The target is the MTTase N-terminal domain of tRNA-2-methylthio-N(6)-dimethylallyladenosine synthase from Finegoldia magna.

Target sequence: PTYSIITHGCQMNEHDSEKIKTLLENMGFEKSDEKLDADFIIFNTCLVRENAEMKVYGQLGALKNLKRENPDMLIAVCGCMMQTGPARDIIREKYPQVDIVFGVNNINSLPYLIDRHLS

Starting antibody Fv, numbered sequentially along each chain: VH: QVQLVQSGAEVKKPGASVKVSCKAFGYTFTDDSLHWVRQAPGQGLEWVGWINPKYGIYNYAQKFQGRVTMTRDTSISTAYMELSRLRSDDTAVYYCARALATPNGNLILSYWGQGTMVTVSS VL: DIQMTQSPSSVSASVGDRVTIACRASQSINDFLNWYQQRPGKAPQLLIYAASNLQSGVPSRFSGSGSGTDFTLTINSLQPEDFATYYCQQDLIYPYTFGGGTKLEIK

All structures and binding outcomes here are computed, and none is measured.

Problem: VH Y58 lies against target M27 and G28, with a backbone hydrogen bond to M27. How does VH Y58T compare with the starting design, our first reference?

Solution: It ranks worse. Threonine keeps the backbone bond but loses the packing, and the salt bridge from VH K54 to target D72 disappears. The small, branched side chain probably covers this surface less well than a ring.

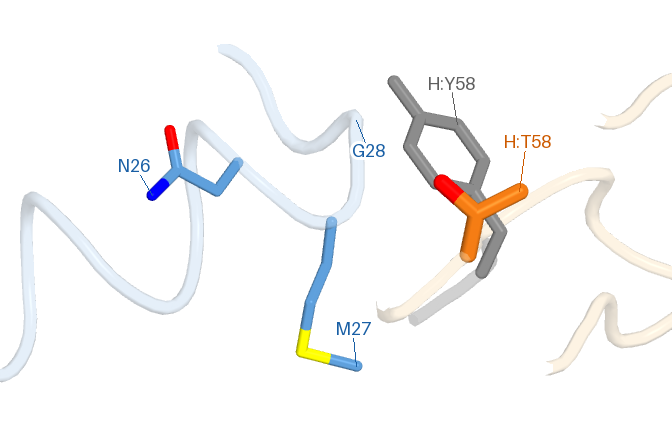
VH Y58T near target M27 and G28, with the old side chain gray, the new one orange and target residues blue. Dashes in these pictures mark polar contacts in a single prediction; the discussion ignores those that don't recur across predictions.

Problem: VH D32 grazes target S119, VH I57 rests on target M27 and F29, and VL L92 brushes target Y112. What do VH D32N, VH I57Y and VL L92F do together?

Solution: The ranking hardly moves, so the reference stays. VH Y57 meets target P1, F29 and L118, while VL F92 has no lasting contact. At target D72, a VH Y55 hydrogen bond appears and the VH K54 salt bridge goes. VH Y58 also loses its backbone bond, so gains and losses may cancel.

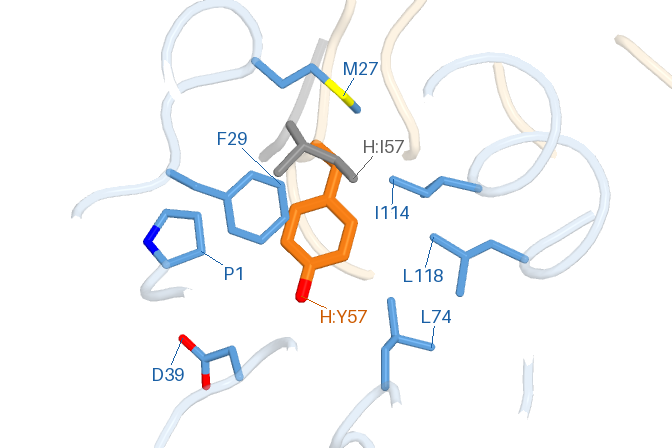
VH I57Y among target P1, M27, F29 and L118.

Problem: The backbone of VL D91 hydrogen-bonds to target Y112, while VL I93 has no stable contact. What follows from VL D91S with VL I93G?

Solution: This mutant ranks better and becomes the reference. VL S91 keeps the bond and VL G93 skims target Y112, although VH G105 loses its bond to that tyrosine. Removing charge or bulk may help CDR-L3 settle, but neither mutation can be credited alone.

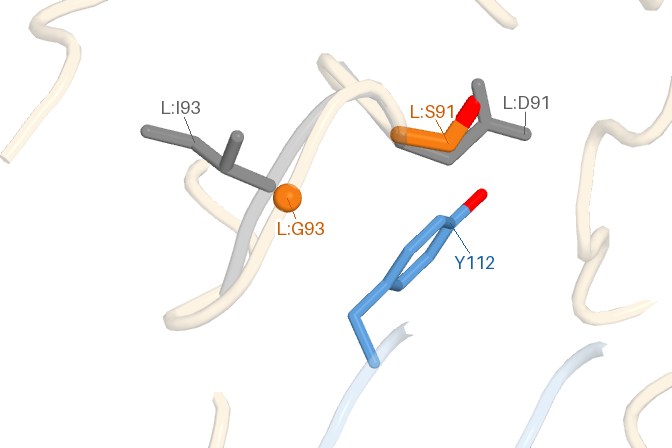
VL D91S and I93G beside target Y112.

Problem: VH I57 contacts target M27 and F29, VH A101 just reaches target S119, and VH L107 lies across target Y112, D115 and R116. How do VH I57V, A101Q and L107W fare?

Solution: They rank far worse. The complex cannot be modelled reliably, so contacts offer no explanation, though the larger CDR-H3 residues might crowd the target helix.

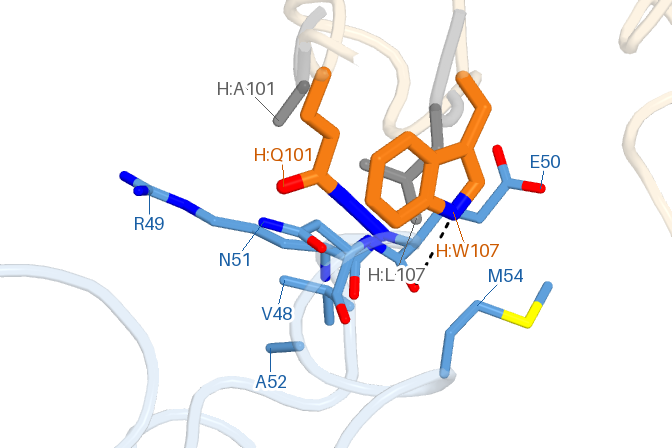
VH L107W and A101Q near target V48, R49 and E50, with the reference laid onto the mutant's pose.

Problem: VH A99, in CDR-H3, makes no consistent contact. What is the effect of VH A99L?

Solution: It ranks slightly better and is carried forward. Leucine lightly touches target D115 and S119, while packing fades between VH L107 and target D115, and between VL Y96 and target Y112. The longer side chain may fill spare room beside the helix.

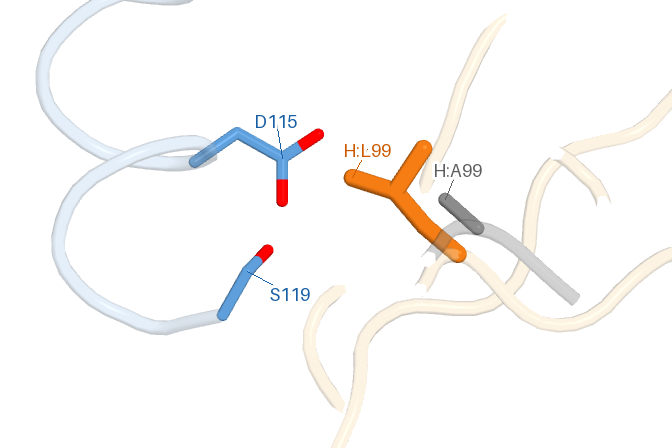
VH A99L with target D115 and S119.

Problem: VH N52 brushes target L118, and VH A101 now sits against target S119. Where does VH N52S with VH A101L rank?

Solution: Far worse than the reference, with no dependable placement on the target. Both mutants that enlarge VH A101 fare badly, which suggests limited room, but each carries other mutations.

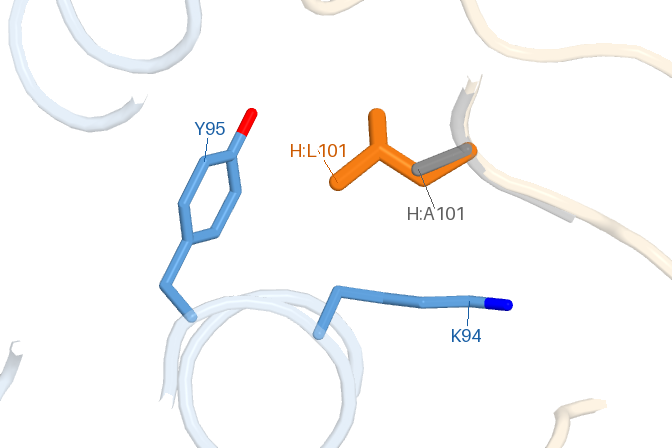
VH A101L near target K94 and Y95, with the reference laid onto the mutant's pose.

Problem: VL N30, in CDR-L1, has no regular partner on the target. Does VL N30D change the ranking?

Solution: It ranks about the same and is not kept. VH Y55 picks up contact with target L74, but the aspartate stays unengaged, probably too distant for its charge to matter.

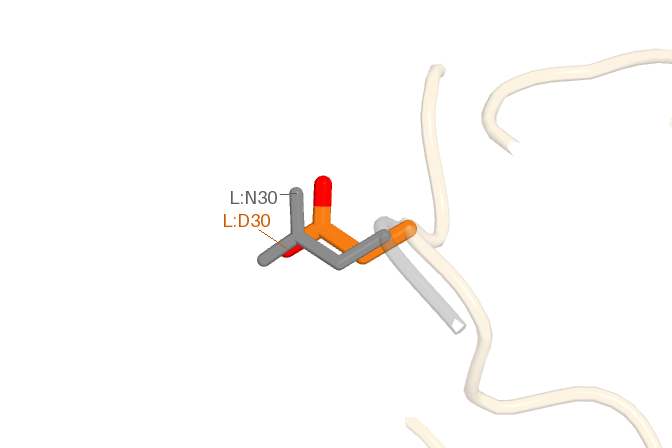
VL N30D, with no target residue close enough to draw.

Problem: VH D31 grazes target L118, VH K54 forms a salt bridge with target D72, and VH I57 covers target P1, M27 and F29. What happens with VH D31M, K54R and I57W?

Solution: The mutant ranks far worse and docks differently. VH M31 meets target Y112 and D115, VH R54 pairs with target D115, and VH W57 lies over target P1, M27 and G28. The larger side chains may not fit the original arrangement.

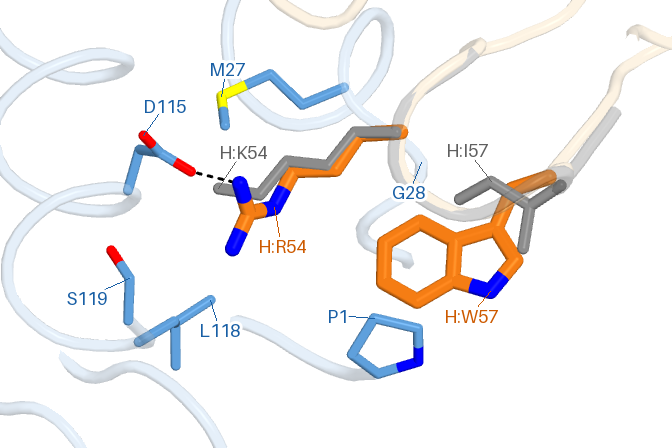
VH I57W and K54R near target M27 and D115, with the reference laid onto the mutant's pose.

Problem: VH I57 touches target P1, M27 and F29. VL Y94 nestles against target P111, Y112 and D115, hydrogen-bonding to the last. How do VH I57M and VL Y94I compare?

Solution: The pair ranks far worse, and its docking is uncertain. Isoleucine has neither tyrosine's ring nor its hydroxyl, a plausible cost, though the methionine may contribute.

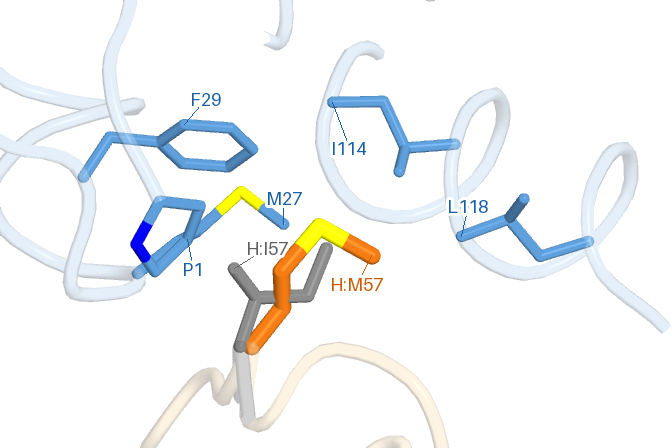
VH I57M near target P1, M27 and F29.

Problem: VL L92 only skims target Y112. What does VL L92I do?

Solution: It ranks level with the reference, which stays. The VL I92 backbone bonds to target Y112 and VL Y96 regains packing there, but VL Y94 loses packing with target D115. This looks like an even trade.

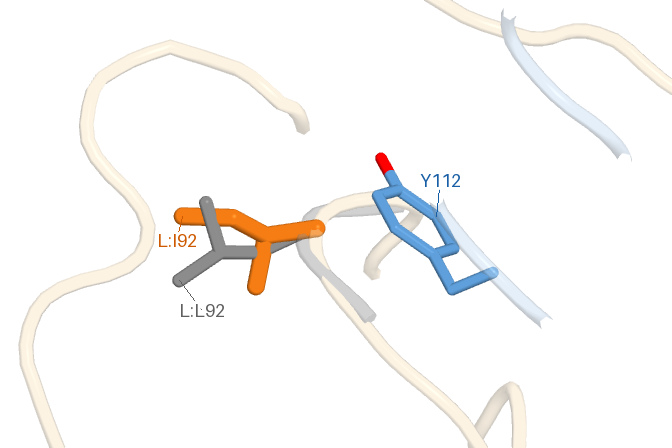
VL L92I beside target Y112.

Problem: VL L92 and G93 both make glancing contact with target Y112. What about VL L92A with VL G93A?

Solution: The rank is essentially unchanged, and neither is kept. VL A92 bonds to target Y112 through its backbone and VL F32 reaches target R116, while VL Y94 loses packing with target D115. The leucine side chain seems dispensable.

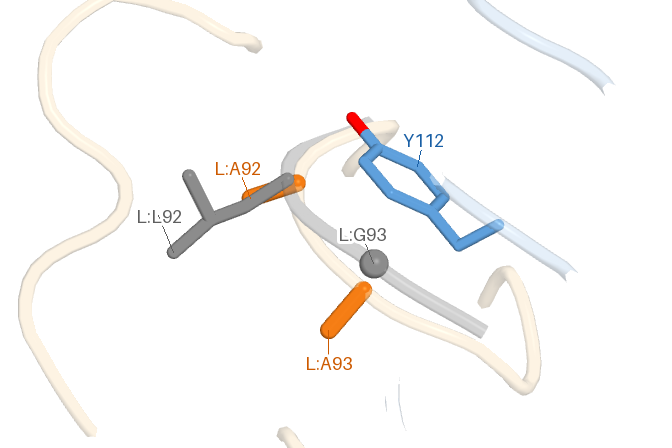
VL L92A and G93A beside target Y112.

Problem: VH Y58 covers target M27 and G28, VH L100 has no persistent contact, and VL L92 brushes target Y112. How do VH Y58R, VH L100H and VL L92I fare?

Solution: They rank about even with the reference and are set aside. VH R58 retains the backbone bond and packing with target M27, VH H100 stays unengaged, and VL I92 bonds as before. Arginine's long carbon chain may partly stand in for the ring.

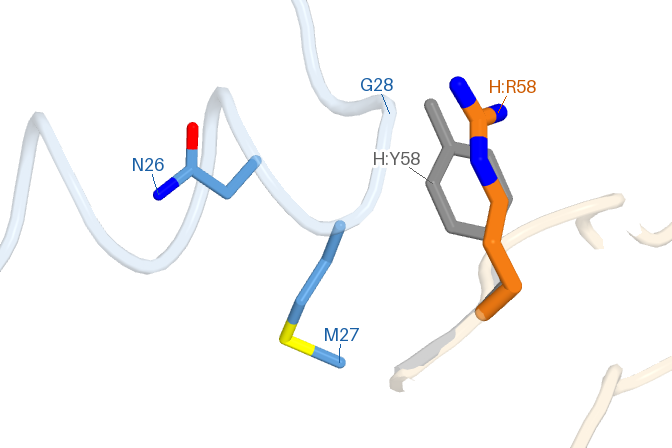
VH Y58R near target N26, M27 and G28.

Problem: VH L34 does not engage the target, although both its neighbours hydrogen-bond to target D115. Does VH L34I matter?

Solution: The ranking is much the same, and leucine stays. Isoleucine makes no steady contact either, probably because this position faces into the antibody.

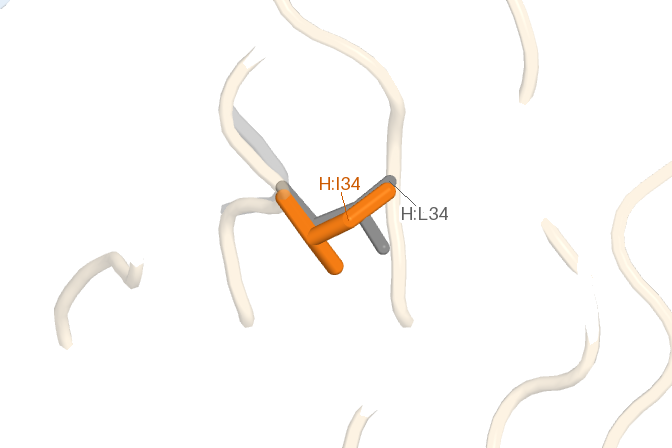
VH L34I, with no target residue close enough to draw.

Problem: VH S33 and H35 hydrogen-bond to target D115, and VH I57 rests on target P1, M27 and F29. What comes of VH S33N, H35V and I57V?

Solution: This combination ranks far worse and yields no trustworthy complex. Valine's side chain cannot hydrogen-bond and asparagine has a different reach from serine, so target D115 may lose its partners. VH I57V could also contribute.

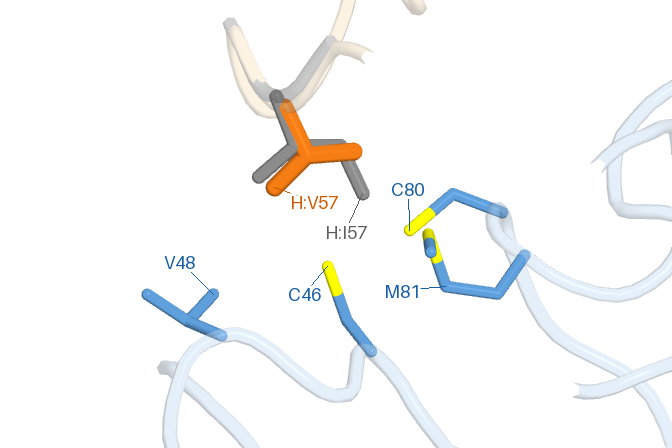
VH I57V near target C46, V48 and M81, with the reference laid onto the mutant's pose.

Problem: VH Y58 lies on target M27 and G28, VH G105 grazes target R116, and VL Y96 skims target Y112. Where do VH Y58F, VH G105D and VL Y96F rank?

Solution: They rank better, giving a new reference. VH F58 preserves the tyrosine's contacts, VH D105 presses against target R116, and VL F96 has no lasting contact. The VL L92 backbone gains a bond to target Y112. Aspartate may suit the arginine's positive charge, though no salt bridge is modelled.

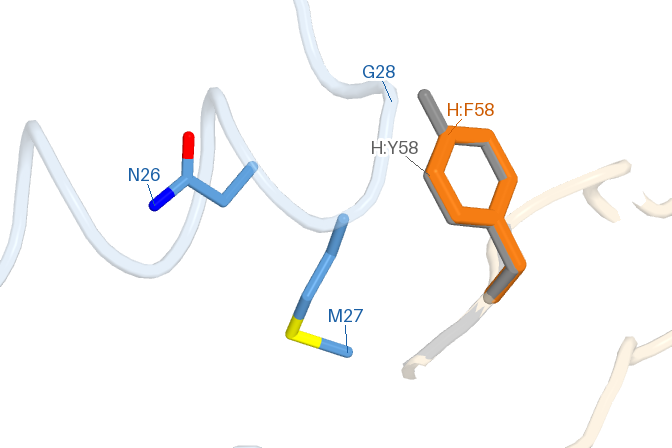
VH Y58F near target N26, M27 and G28.

Problem: VH F58 covers target M27 and G28, and VH L99 lightly touches target D115 and S119. What do VH F58V and L99H do?

Solution: The mutant ranks far worse. VH H99 hydrogen-bonds to target D115 and S119, but VH H35 loses its bond to target D115, VL L92 its bond to target Y112, and VH V58 the packing with target G28. The new histidine may displace an established partner, and valine may share threonine's shortcoming.

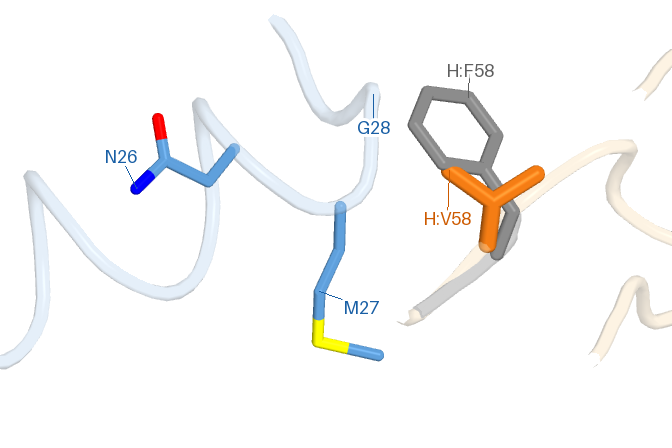
VH F58V near target N26, M27 and G28.

Problem: VH W50 spans target M27, P111 and D115, VH I57 meets target M27 and F29, and VH N59 touches target P111. How do VH W50K, I57L and N59I compare?

Solution: Together they rank far worse. VH K50 forms a salt bridge with target D115, VH L57 shifts to target P1, G28 and F29, and VH I59 contacts target M27, P111 and D115. Meanwhile, VH S33 and H35 lose their bonds to that aspartate. The charge pair apparently cannot make up for those bonds and the tryptophan's broad surface.

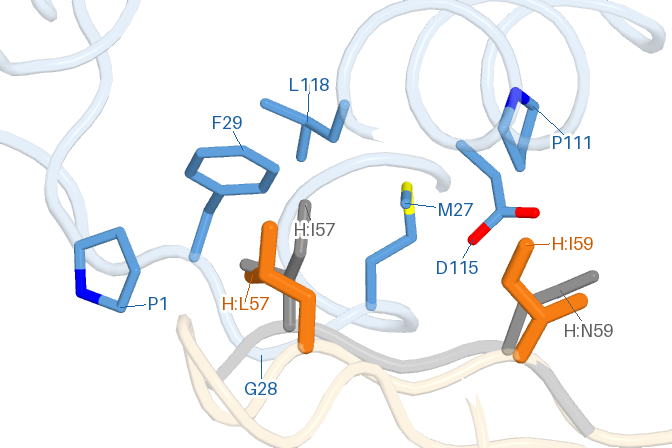
VH I57L and N59I among target M27, F29, P111 and D115.

Problem: VH F58 rests on target M27 and G28, bonded to the M27 backbone. What happens when VH F58Y restores the hydroxyl?

Solution: Rank and contacts stay about the same, and phenylalanine is retained. The earlier gain therefore probably comes from VH G105D, VL Y96F or both.

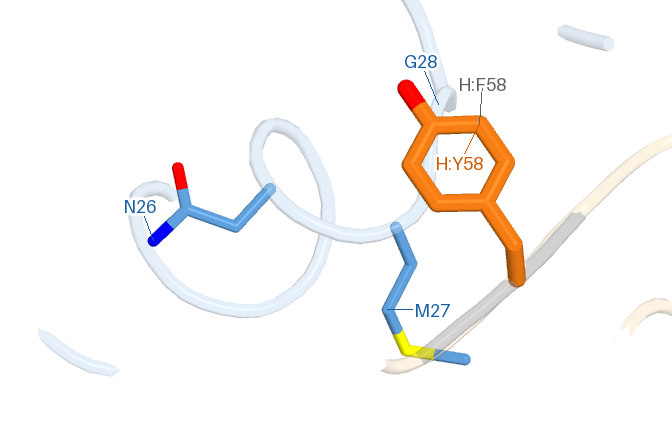
VH F58Y near target N26, M27 and G28.

Problem: VH Y55 hydrogen-bonds to the target D72 backbone and leans on target L74 and L118. The VL L92 backbone bonds to target Y112. What follows from VH Y55L with VL L92S?

Solution: The mutant ranks on a par with the reference, which stays. VH L55 merely brushes target P1 and L118, VL S92 only grazes target Y112, and VH I57 gains contact with target P1. The contacts do not explain why the losses cost so little.

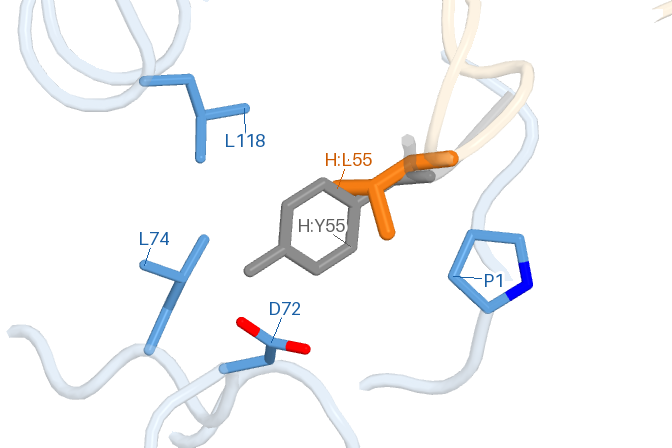
VH Y55L near target P1, D72, L74 and L118.

The best design carries VH Y58F, A99L and G105D with VL D91S, I93G and Y96F. It ranks far better than the start, and its interface is predicted with confidence.

Final design: VH: QVQLVQSGAEVKKPGASVKVSCKAFGYTFTDDSLHWVRQAPGQGLEWVGWINPKYGIFNYAQKFQGRVTMTRDTSISTAYMELSRLRSDDTAVYYCARLLATPNDNLILSYWGQGTMVTVSS VL: DIQMTQSPSSVSASVGDRVTIACRASQSINDFLNWYQQRPGKAPQLLIYAASNLQSGVPSRFSGSGSGTDFTLTINSLQPEDFATYYCQQSLGYPFTFGGGTKLEIK

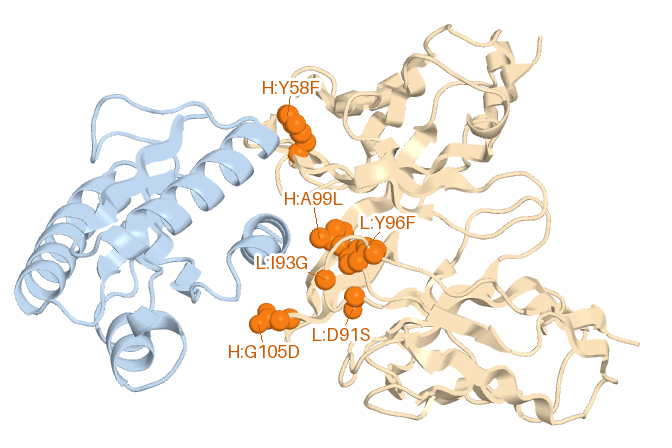
The final complex, with the target pale blue, the binder pale orange and side chains that differ from the start as orange spheres.

The predictions favor a binder that surrounds target D115 with hydrogen-bond donors, namely VH S33, VH H35 and VL Y94, with the broad ring of VH W50 alongside. On the same helix, they favor hydrophobic VH L107 across target Y112 and R116, and CDR-L3 backbone bonds to Y112. Small residues at VL 91 and 93 help as a pair, leucine at VH 99 helps slightly, and acidic VH D105 is favored together with VL F96.

Around target M27, the favored design has isoleucine at VH 57 and either phenylalanine or tyrosine at VH 58, where arginine also appears tolerated. VH K54 supplies a positive charge opposite target D72. VL 30, VL 92, VH 34 and VH 55 accept the substitutions tried.

The predictions argue against short, branched residues at VH 58, larger ones at VH 101, and new partners for target D115 that displace the existing ones. Most of these cautions rest on combined mutations, so the share of each position remains uncertain.